Design review of a nanobody against a fructose phosphotransferase

The target is protein-N(pi)-phosphohistidine--D-fructose phosphotransferase, possibly a single domain of it: MKIVGVAACITGVAHTYMAQEAIEQECKKRGYDVKVETQGGMGIENELSEDEIAEADVVILAIAIGIEGVERFEDKEDAGLVISLNPAEVVRDPAAIIDRAEKLAS

The starting binder is a nanobody (VHH): QVQLQESGGGLVQAGGSLRLSCAASGTISSKSSMGWYRQAPGKEREFVATILSRGSTYYADSVKGRFTISRDNAKNTVYLQMNSLKPEDTAVYYCAVEQLLDPFETYWGQGTQVTVSS

Predicted structure:
């Protein structure tokens, strides 16, 4: 399974990295391919390409603010393959979020 | 309630080293991060480094390879080892504790001045 995501938070750069780490570690534990872009005080890091988004089975937007390039996800959104939640929800229970992604892809 | 106290700032010549410390008192979430930001005169506060509760570290590009963040969980203390200091590193350095869970807050220290002379 291929998962891509974006992590972005209103306050503090570390909140963004916490959400990124939570998604990546759970995906790695399950043997899934994963790439999570961050948008925060450092700008865009680990940026997702259009091809990477197109190849993904599910998109996870762990965001508390509007993000740059949200239109990149319109096709996945239209297909019902986007999960949107705030960073704290991902950090609280990453397994539950990846369980939701598995159900969407099935 | 979290109270933060920075120490270790001062005046140093370019190429020199300083070690900043920040002790946190009060209750810190087990999933909090501890980190450092800096603000030079006339500029916005910028991220320097953070260490997550699991030990992962992240650095601003401008300090990578020169600065090392570490934490002593027994003392609730974060350290910033600053090597190969440059005049552009001159700023007030602020300690931060960032929590995502109960409550979702960022706590700030009062800051410590670092001045790097040429």
């Amino acid at each position: 399974m291929k998962i891509v995501g974006v992590a972005a938070c209103i306050t503090g750069v570390a909140h963004t990295y916490m959400a990124q780490e939570a998604i990546e570690q759970e995906c790695k534990k399950r043997g899934y391919d994963v790439k999570v872009e961050t948008q925060g005080g450092m700008g865009i890091e680990n940026e997702l390409s259009e091809d990477e988004i197109a190849e993904a089975d599910v998109v996870i937007l762990a965001i508390a603010i509007g993000i740059e390039g949200v239109e990149r996800f319109e096709d996945k959104e239209d297909a019902g393959l986007v999960i949107s939640l705030n960073p704290a929800e991902v950090v609280r229970d990453p397994a539950a979020i990846i369980d939701r992604a598995e159900k969407l892809a099935s | 309630q979290v109270q933060l106290q920075e120490s270790g700032g001062g005046l140093v010549q370019a190429g020199g080293s300083l070690r900043l410390s920040c002790a946190a008192s009060g209750t810190i979430s087990s999933k909090s991060s501890m980190g450092w930001y800096r603000q030079a005169p006339g500029k916005e506060r910028e991220f320097v480094a953070t260490i997550l509760s699991r030990g992962s570290t992240y650095y601003a590009d401008s300090v990578k390879g020169r600065f090392t963040i570490s934490r002593d969980n027994a003392k609730n203390t974060v350290y910033l080892q600053m090597n190969s200091l440059k005049p552009e590193d001159t700023a007030v350095y602020y300690c931060a504790v960032e929590q995502l869970l109960d409550p979702f807050e960022t706590y700030w220290g009062q800051g410590t001045q670092v001045t790097v002379s040429s």

The site spans two helical stretches of the target, Val13 to Gln25 and Pro87 to Arg92, with loop residues such as Gly12 and Met42 alongside. At the start, the binder's CDR2 lies along the first stretch, CDR1 reaches the second, and CDR3 touches both. Numbering is sequential along each chain and follows no antibody scheme.

All structures and outcomes here are predictions from a structural model, plausible but untested by experiment. Each variant is compared with its parent, the best design up to that point.

1. The edits are threonine 50 to valine in CDR2 and threonine 106 to serine in CDR3. Thr50 rests against the target's Ala14, while Thr106 only grazes its His15. The variant behaves as a compromised binder in the model, and the parent stays. No reliable pose emerges, so the loss cannot be assigned to either the missing hydroxyl at 50 or the missing methyl at 106.

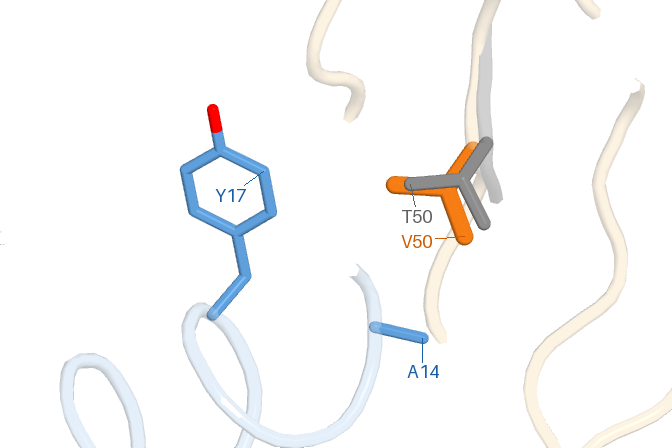
Threonine 50 to valine beside target Ala14 and Tyr17, with the old side chain gray, the new one orange and target residues blue. Here and below, any dashes link polar atoms that lie close in one sampled model; the text counts only contacts that most of the models share.

2. Leucine 101 to isoleucine changes a CDR3 residue that lies against the target's Ala88, Val91 and Arg92. On this prediction, the edit makes binding stronger, and the variant becomes the parent. Isoleucine keeps the same partners, and the binder's Asp102 gains a salt bridge to target Arg92. Branching closer to the backbone may settle the loop in a more favorable shape.

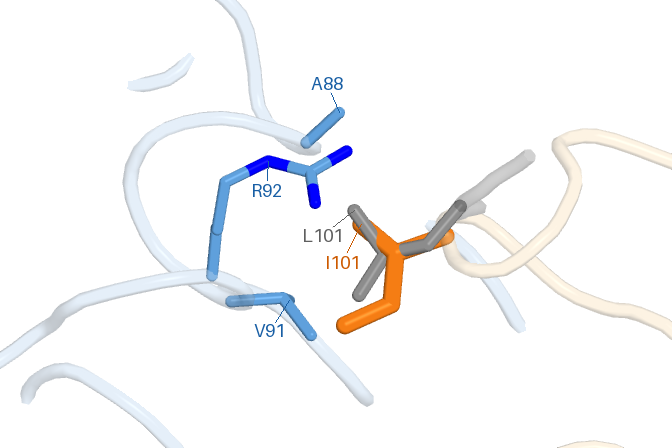
Leucine 101 to isoleucine beside target Ala88, Val91 and Arg92.

3. Serine 33 to alanine in CDR1 comes with serine 56 to arginine in CDR2. Ser33 brushes the target's Ala14 and Met18, and Ser56 hydrogen-bonds to its Glu21. The pair is predicted to improve binding, and both edits are carried forward. Ala33 sits against Met18, while Arg56 lies along Glu21 and forms a salt bridge with target Glu24. The binder's Phe47 and Thr50 also reach target Tyr17, though CDR3 loses some contact with His15 and Met18. A nonpolar group by methionine and a positive charge by glutamates both make sense, but their shares cannot be separated.

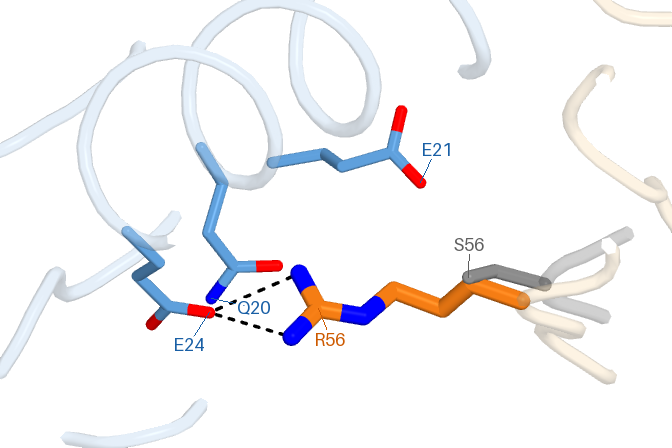
Serine 56 to arginine beside target Gln20, Glu21 and Glu24.

4. Leucine 52 to serine alters a CDR2 residue nestled against the target's Met18 and Glu21. This variant is predicted to be a much weaker binder than the parent and is dropped. The model cannot place it with confidence. A small polar side chain probably leaves bare the part of the helix that leucine covers.

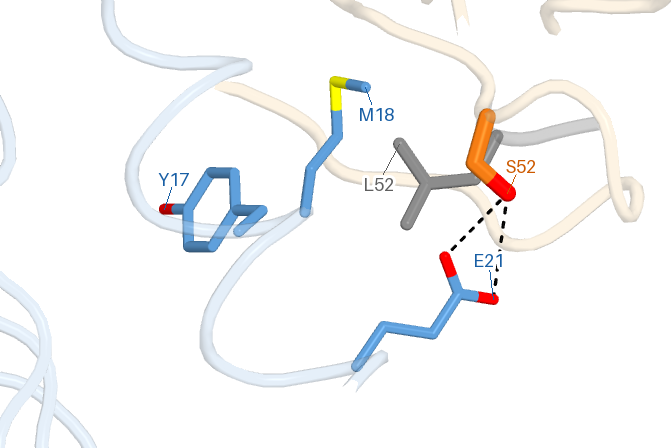
Leucine 52 to serine beside target Tyr17, Met18 and Glu21.

5. The edits are tyrosine 58 to histidine in CDR2 and threonine 106 to leucine. Tyr58 leans on the target's Tyr17 and hydrogen-bonds to its Gln20, while Thr106 skims its His15. Computed binding trails the parent's by a wide margin, so neither edit is kept. His58 retains Tyr17 but loses the hydrogen bond, and Leu106 scarcely reaches target Gly12. The binder's Lys31 and Leu100 also lose packing around Val91 and Arg92. This variant alone cannot say which edit is responsible.

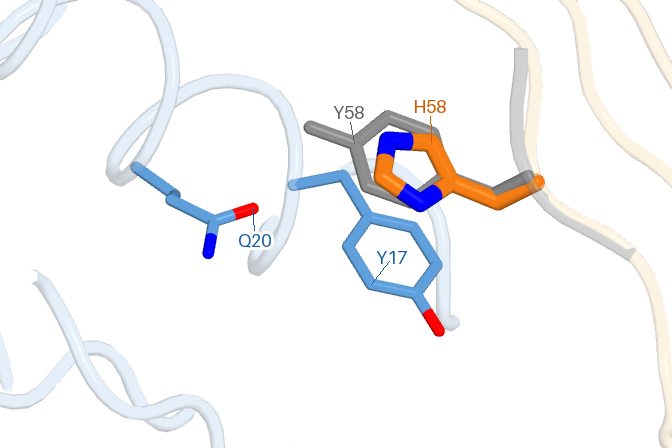
Tyrosine 58 to histidine beside target Tyr17 and Gln20.

6. Serine 32 to asparagine in CDR1 is paired with leucine 100 to proline in CDR3. Ser32 has only glancing contact with the target's Met18, and Leu100 rests on its Val91 and Arg92. In silico, this looks like a downgrade, and the parent stands. Asn32 remains marginal, while Pro100 keeps Val91 and trades Arg92 for Met18. Proline's shorter reach and constrained backbone may be the cost, though asparagine could contribute.

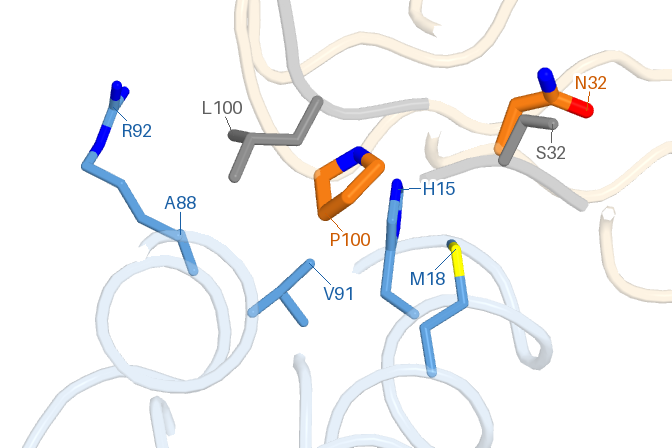
Leucine 100 to proline and serine 32 to asparagine, with target Met18, Val91 and Arg92 among the residues drawn.

7. The edits are lysine 31 to serine in CDR1 and aspartate 102 to leucine in CDR3. Lys31 touches the target's Val91 and hydrogen-bonds to the backbone there and at Arg92, the salt-bridge partner of Asp102. The modelled variant behaves as a badly compromised binder and is set aside. It has no dependable pose. Serine is probably too short to replace lysine's bonds and leucine cannot pair with arginine, so this end of the site may lose its polar support.

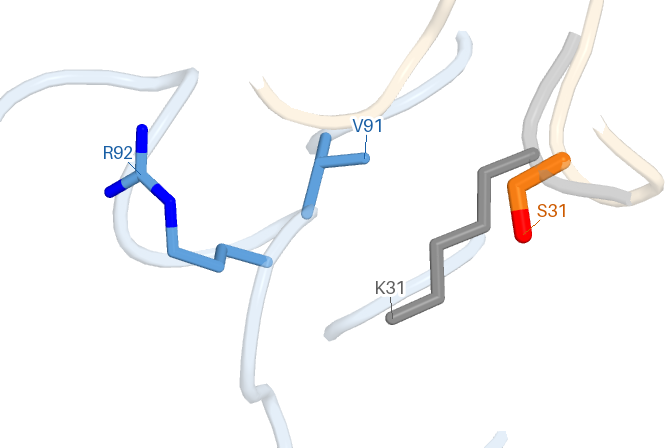
Lysine 31 to serine, laid onto the earlier design's pose, beside target Val91 and Arg92.

8. Tyrosine 58 to histidine now appears alone, replacing the ring that meets the target's Tyr17 and Gln20. On this prediction, binding is about the same, and the parent is retained. Histidine still contacts Tyr17, and the hydrogen bond to Gln20 appears dispensable. That points to Leu106, alone or in combination, as the trouble in variant 5.

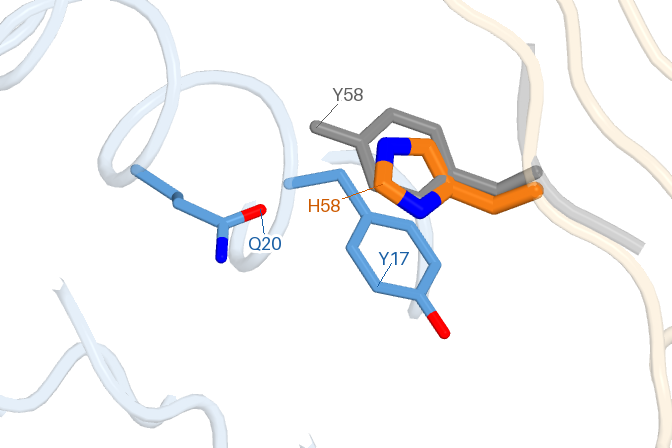
Tyrosine 58 to histidine as a single edit, beside target Tyr17 and Gln20.

9. Arginine 56 to threonine comes with phenylalanine 104 to leucine in CDR3. Arg56 engages the target's Glu21 and Glu24, and Phe104 sits among its His15, Met18, Pro87, Ala88 and Val91. The pair is expected to impair binding severely and is not kept. Thr56 hydrogen-bonds to Glu21 but gives up the salt bridge, while Leu104 only brushes His15 and Ala88. The binder's Phe47 and Thr50 also leave target Tyr17. Both substitutions shed contacts with little in return, and either could account for the drop.

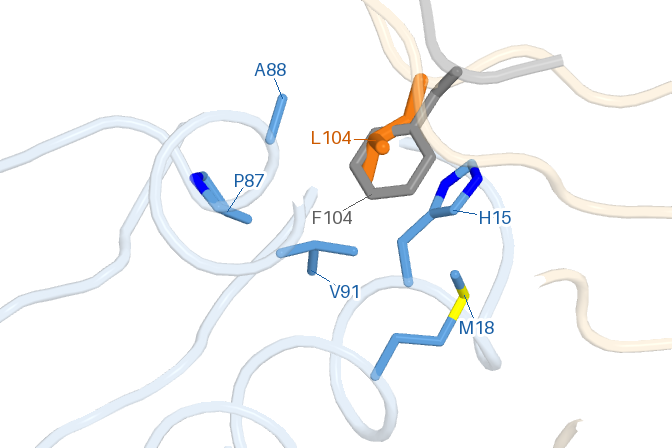
Phenylalanine 104 to leucine beside target His15, Met18, Pro87, Ala88 and Val91.

10. The edits are arginine 54 to asparagine in CDR2 and leucine 100 to glutamate. Arg54 lies against the target's Gln25 and hydrogen-bonds to it, and Leu100 covers its Val91 and Arg92. This variant is expected to be a weaker binder than the parent, which stays. Asn54 bonds to target Glu21 instead. Glu100 keeps leucine's partners and adds a backbone hydrogen bond to Arg92. The binder's Asp102 loses its salt bridge, while Arg56 gains one to Glu21. The new polar contacts may not repay losing Gln25 and placing a charge by valine.

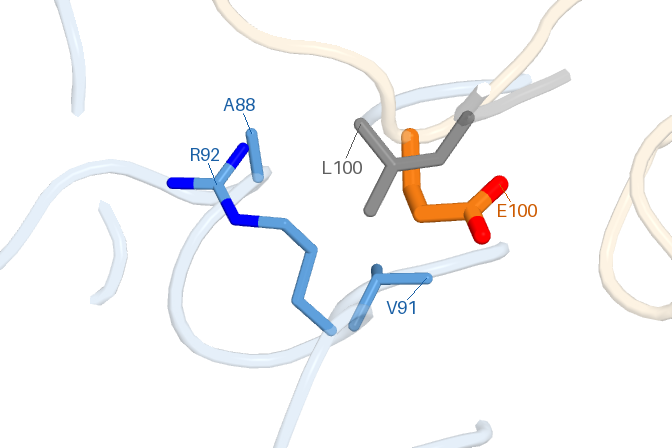
Leucine 100 to glutamate beside target Ala88, Val91 and Arg92.

11. Leucine 52 to glutamine is combined with glutamate 98 to arginine in CDR3. Leu52 contacts the target's Met18 and Glu21, and Glu98 tucks against its Gly12, Ala14 and His15. Predicted binding falls far behind the parent's, and the variant is dropped without a trustworthy pose. Position 52 again turns polar. In addition, a helix's amino-terminal end generally favors negative charge, so arginine may be poorly suited beside Ala14.

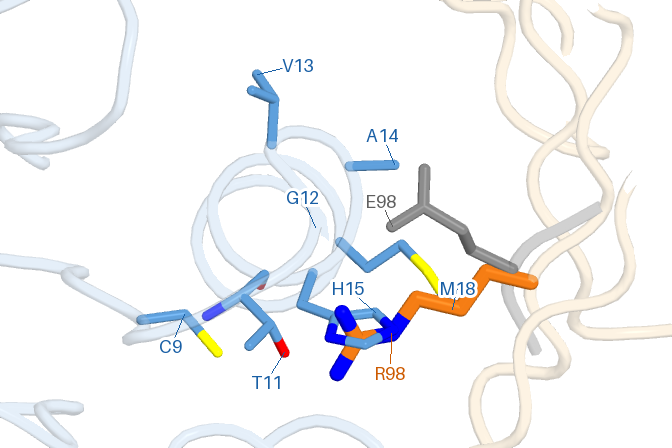
Glutamate 98 to arginine, laid onto the earlier design's pose, with target Gly12, Ala14 and His15 among the residues drawn.

12. The edits are arginine 54 to lysine and aspartate 102 to serine. Arg54 bonds to the target's Gln25, and Asp102 pairs with its Arg92. Checked in silico, this looks like a major downgrade, and the parent is unchanged. No convincing pose is available to explain it. Lysine preserves the charge but lacks arginine's broad hydrogen-bonding group, and serine removes a charge, so either edit may matter.

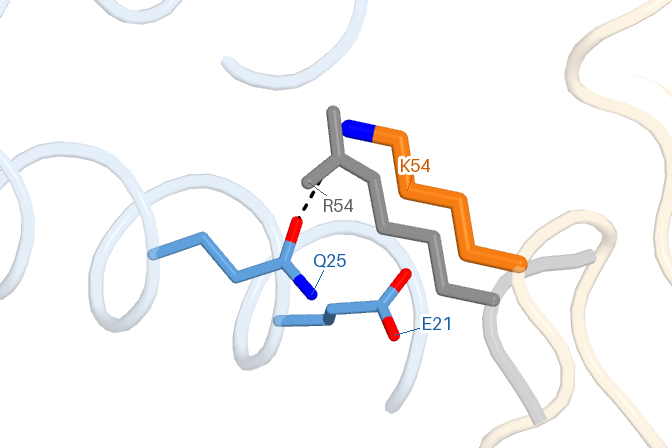
Arginine 54 to lysine beside target Glu21 and Gln25.

13. Arginine 54 to leucine accompanies leucine 100 to isoleucine. The old residues meet the target's Gln25 and its Val91 and Arg92, respectively. The variant behaves as a poorer binder in the model and is not adopted. Leu54 lies against Glu21 and Gln25 without a hydrogen bond, and Ile100 holds only Val91. Other contacts shift around target Tyr17, His15 and Cys9. The isomer swap that helps at 101 may not suit 100, but the change at 54 confounds the comparison.

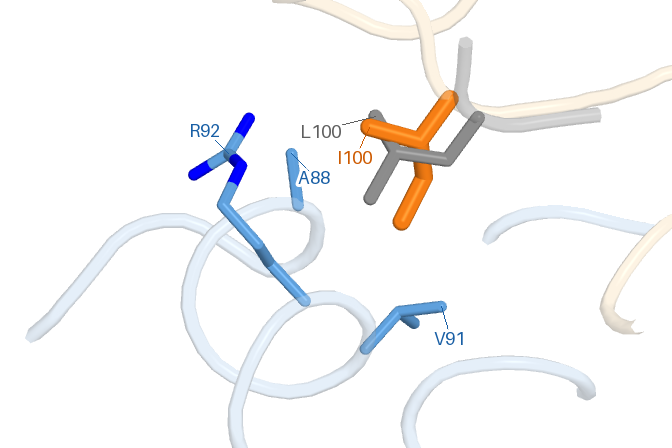
Leucine 100 to isoleucine beside target Ala88, Val91 and Arg92.

14. Threonine 106 to isoleucine changes a residue that only skirts the target's His15. On this prediction, binding is much weaker, so the parent stays. Ile106 settles against target Thr11. The binder's Gln99 and Leu100 gain contact with His15, while Leu100 and Asp102 lose theirs with Arg92. Together with variant 5, this suggests that a larger nonpolar side chain here shifts CDR3 unfavorably.

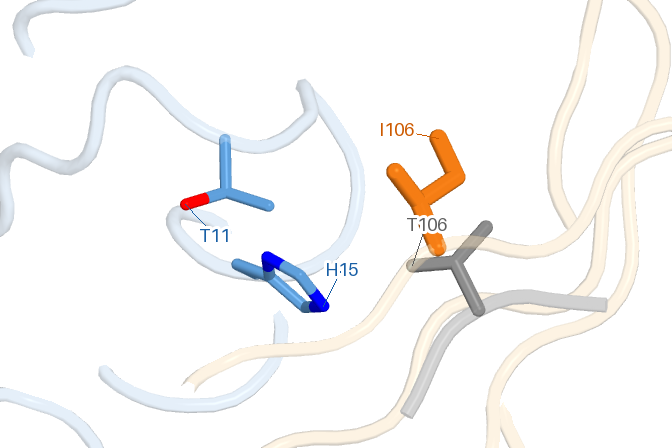
Threonine 106 to isoleucine beside target Thr11 and His15.

15. Tyrosine 58 to histidine returns with proline 103 to glycine in CDR3. Tyr58 meets the target's Tyr17 and Gln20, whereas Pro103 has no lasting target contact. The pair is predicted to improve binding, and this variant becomes the parent. His58 keeps Tyr17, and Gly103 likewise stays clear of the target. The binder's Phe104 now reaches target Cys9, and Asp102 exchanges its salt bridge for a backbone hydrogen bond to Arg92. Since histidine alone is neutral, glycine likely supplies the gain, alone or with His58, perhaps by freeing the loop to seat itself.

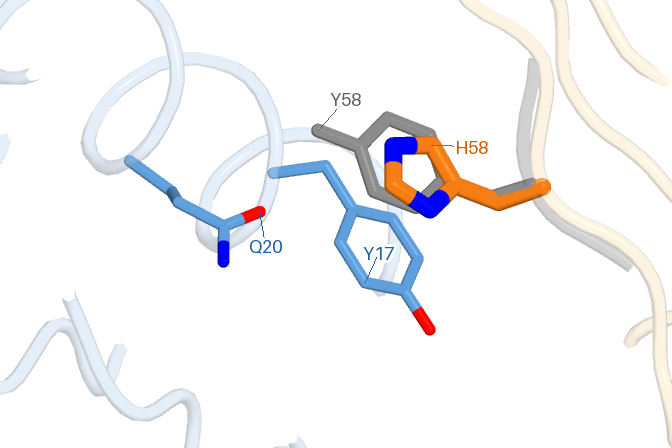
Tyrosine 58 to histidine in the variant with Gly103, beside target Tyr17 and Gln20.

16. The edits are alanine 33 to phenylalanine and threonine 50 to arginine. Ala33 touches the target's Met18, and Thr50 its Ala14 and Tyr17. This variant is computed to be a far weaker binder than the parent and is discarded. Its pose is uncertain. Both positions sit close against the helix, so crowding by one or both large side chains is a plausible cause.

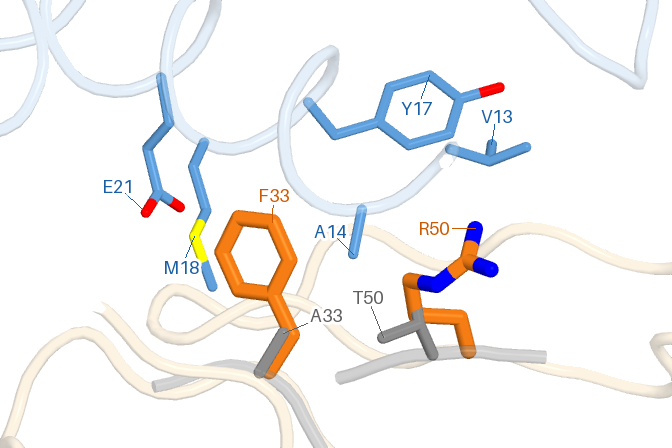
Alanine 33 to phenylalanine and threonine 50 to arginine, with target Ala14, Tyr17 and Met18 among the residues drawn.

17. Aspartate 102 to tryptophan is paired with phenylalanine 104 to glutamate. Asp102 makes a backbone hydrogen bond with the target's Arg92, and Phe104 sits among its Cys9, His15, Pro87, Ala88 and Val91. Predicted binding resembles the parent's, and the parent is kept. Trp102 only grazes Ala88 and Arg92. Glu104 hydrogen-bonds to the target's Thr11 side chain and to the backbone of Ile10 and Thr11. This loop seems able to hold a carboxylate, which may offset the lost aromatic packing.

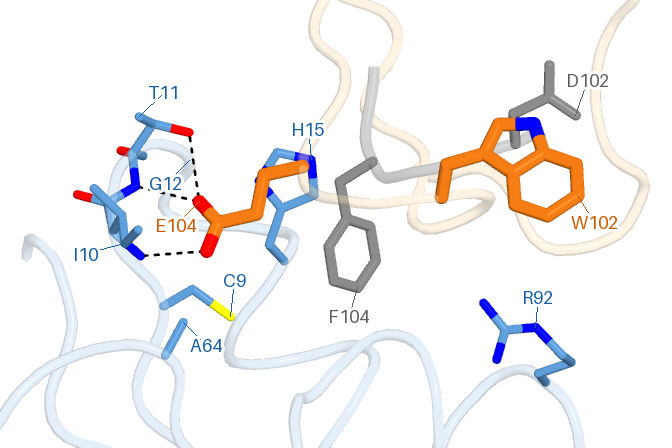
Phenylalanine 104 to glutamate and aspartate 102 to tryptophan, with target Ile10, Thr11, His15 and Arg92 among the residues drawn.

18. The edits are glutamate 98 to tyrosine and phenylalanine 104 to serine. Glu98 rests on the target's Ala14 and hydrogen-bonds to its backbone, while Phe104 spans Cys9, His15 and the target's second helical stretch. In silico, this looks like a downgrade, so the parent stands. Tyr98 touches Ala14 and His15 without the hydrogen bond, Ser104 keeps only His15, and CDR3 loses contacts with Arg92. Serine probably offers neither phenylalanine's bulk nor glutamate's reach, although tyrosine may share the blame.

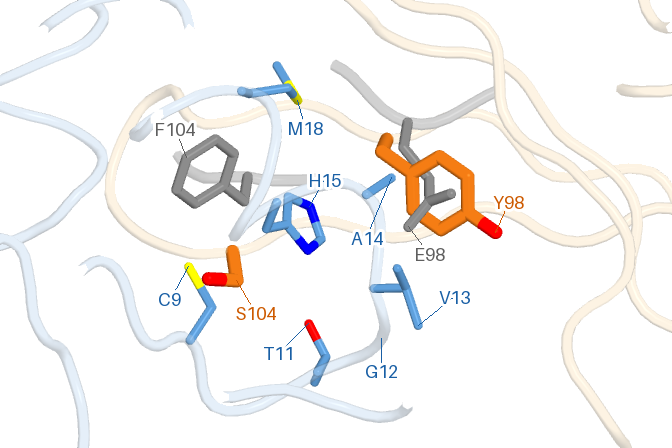
Phenylalanine 104 to serine and glutamate 98 to tyrosine, with target Cys9, Ala14 and His15 among the residues drawn.

The best design overall is variant 15: QVQLQESGGGLVQAGGSLRLSCAASGTISSKSAMGWYRQAPGKEREFVATILSRGRTHYADSVKGRFTISRDNAKNTVYLQMNSLKPEDTAVYYCAVEQLIDGFETYWGQGTQVTVSS

It differs from the start at Ala33, Arg56, His58, Ile101 and Gly103. It is predicted to bind far better, with moderate confidence in the modelled interface.

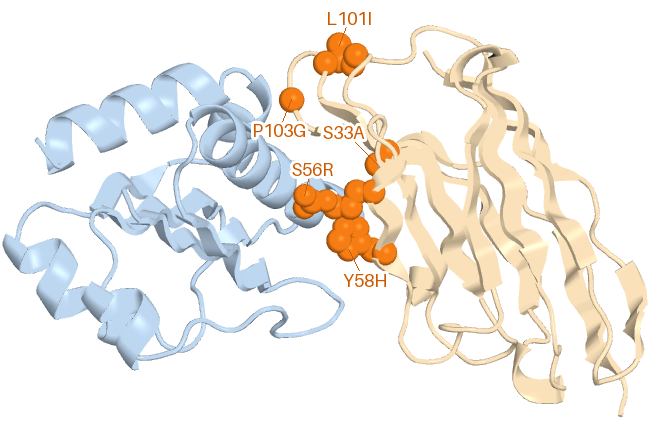
The whole final complex, with the target pale blue, the binder pale orange and side chains that differ from the start as orange spheres.

Along the target's first helix, the predictions favor a close nonpolar fit with positive charge nearby. The binder's Leu52 covers Tyr17, Met18 and Glu21, flanked by small residues at 33 and 50 and by either tyrosine or histidine at 58. Its Arg54 and Arg56 reach target Gln25 and Glu24, and its Glu98 bonds to the backbone at Ala14. Much of this evidence comes from paired edits, so individual preferences are tentative.

Around the target's Val91 and Arg92, the predictions favor keeping the binder's long Lys31 and nonpolar Leu100, with Ile101 and Gly103 apparently shaping CDR3. The salt bridge from Asp102 is not essential. Position 104 seems to need either a ring that packs between the helices or a carboxylate that bonds to the target's Thr11 loop. The predictions argue most clearly against a polar residue at 52 and a larger nonpolar one at 106, and they also discourage adding bulk at 33 and 50 together.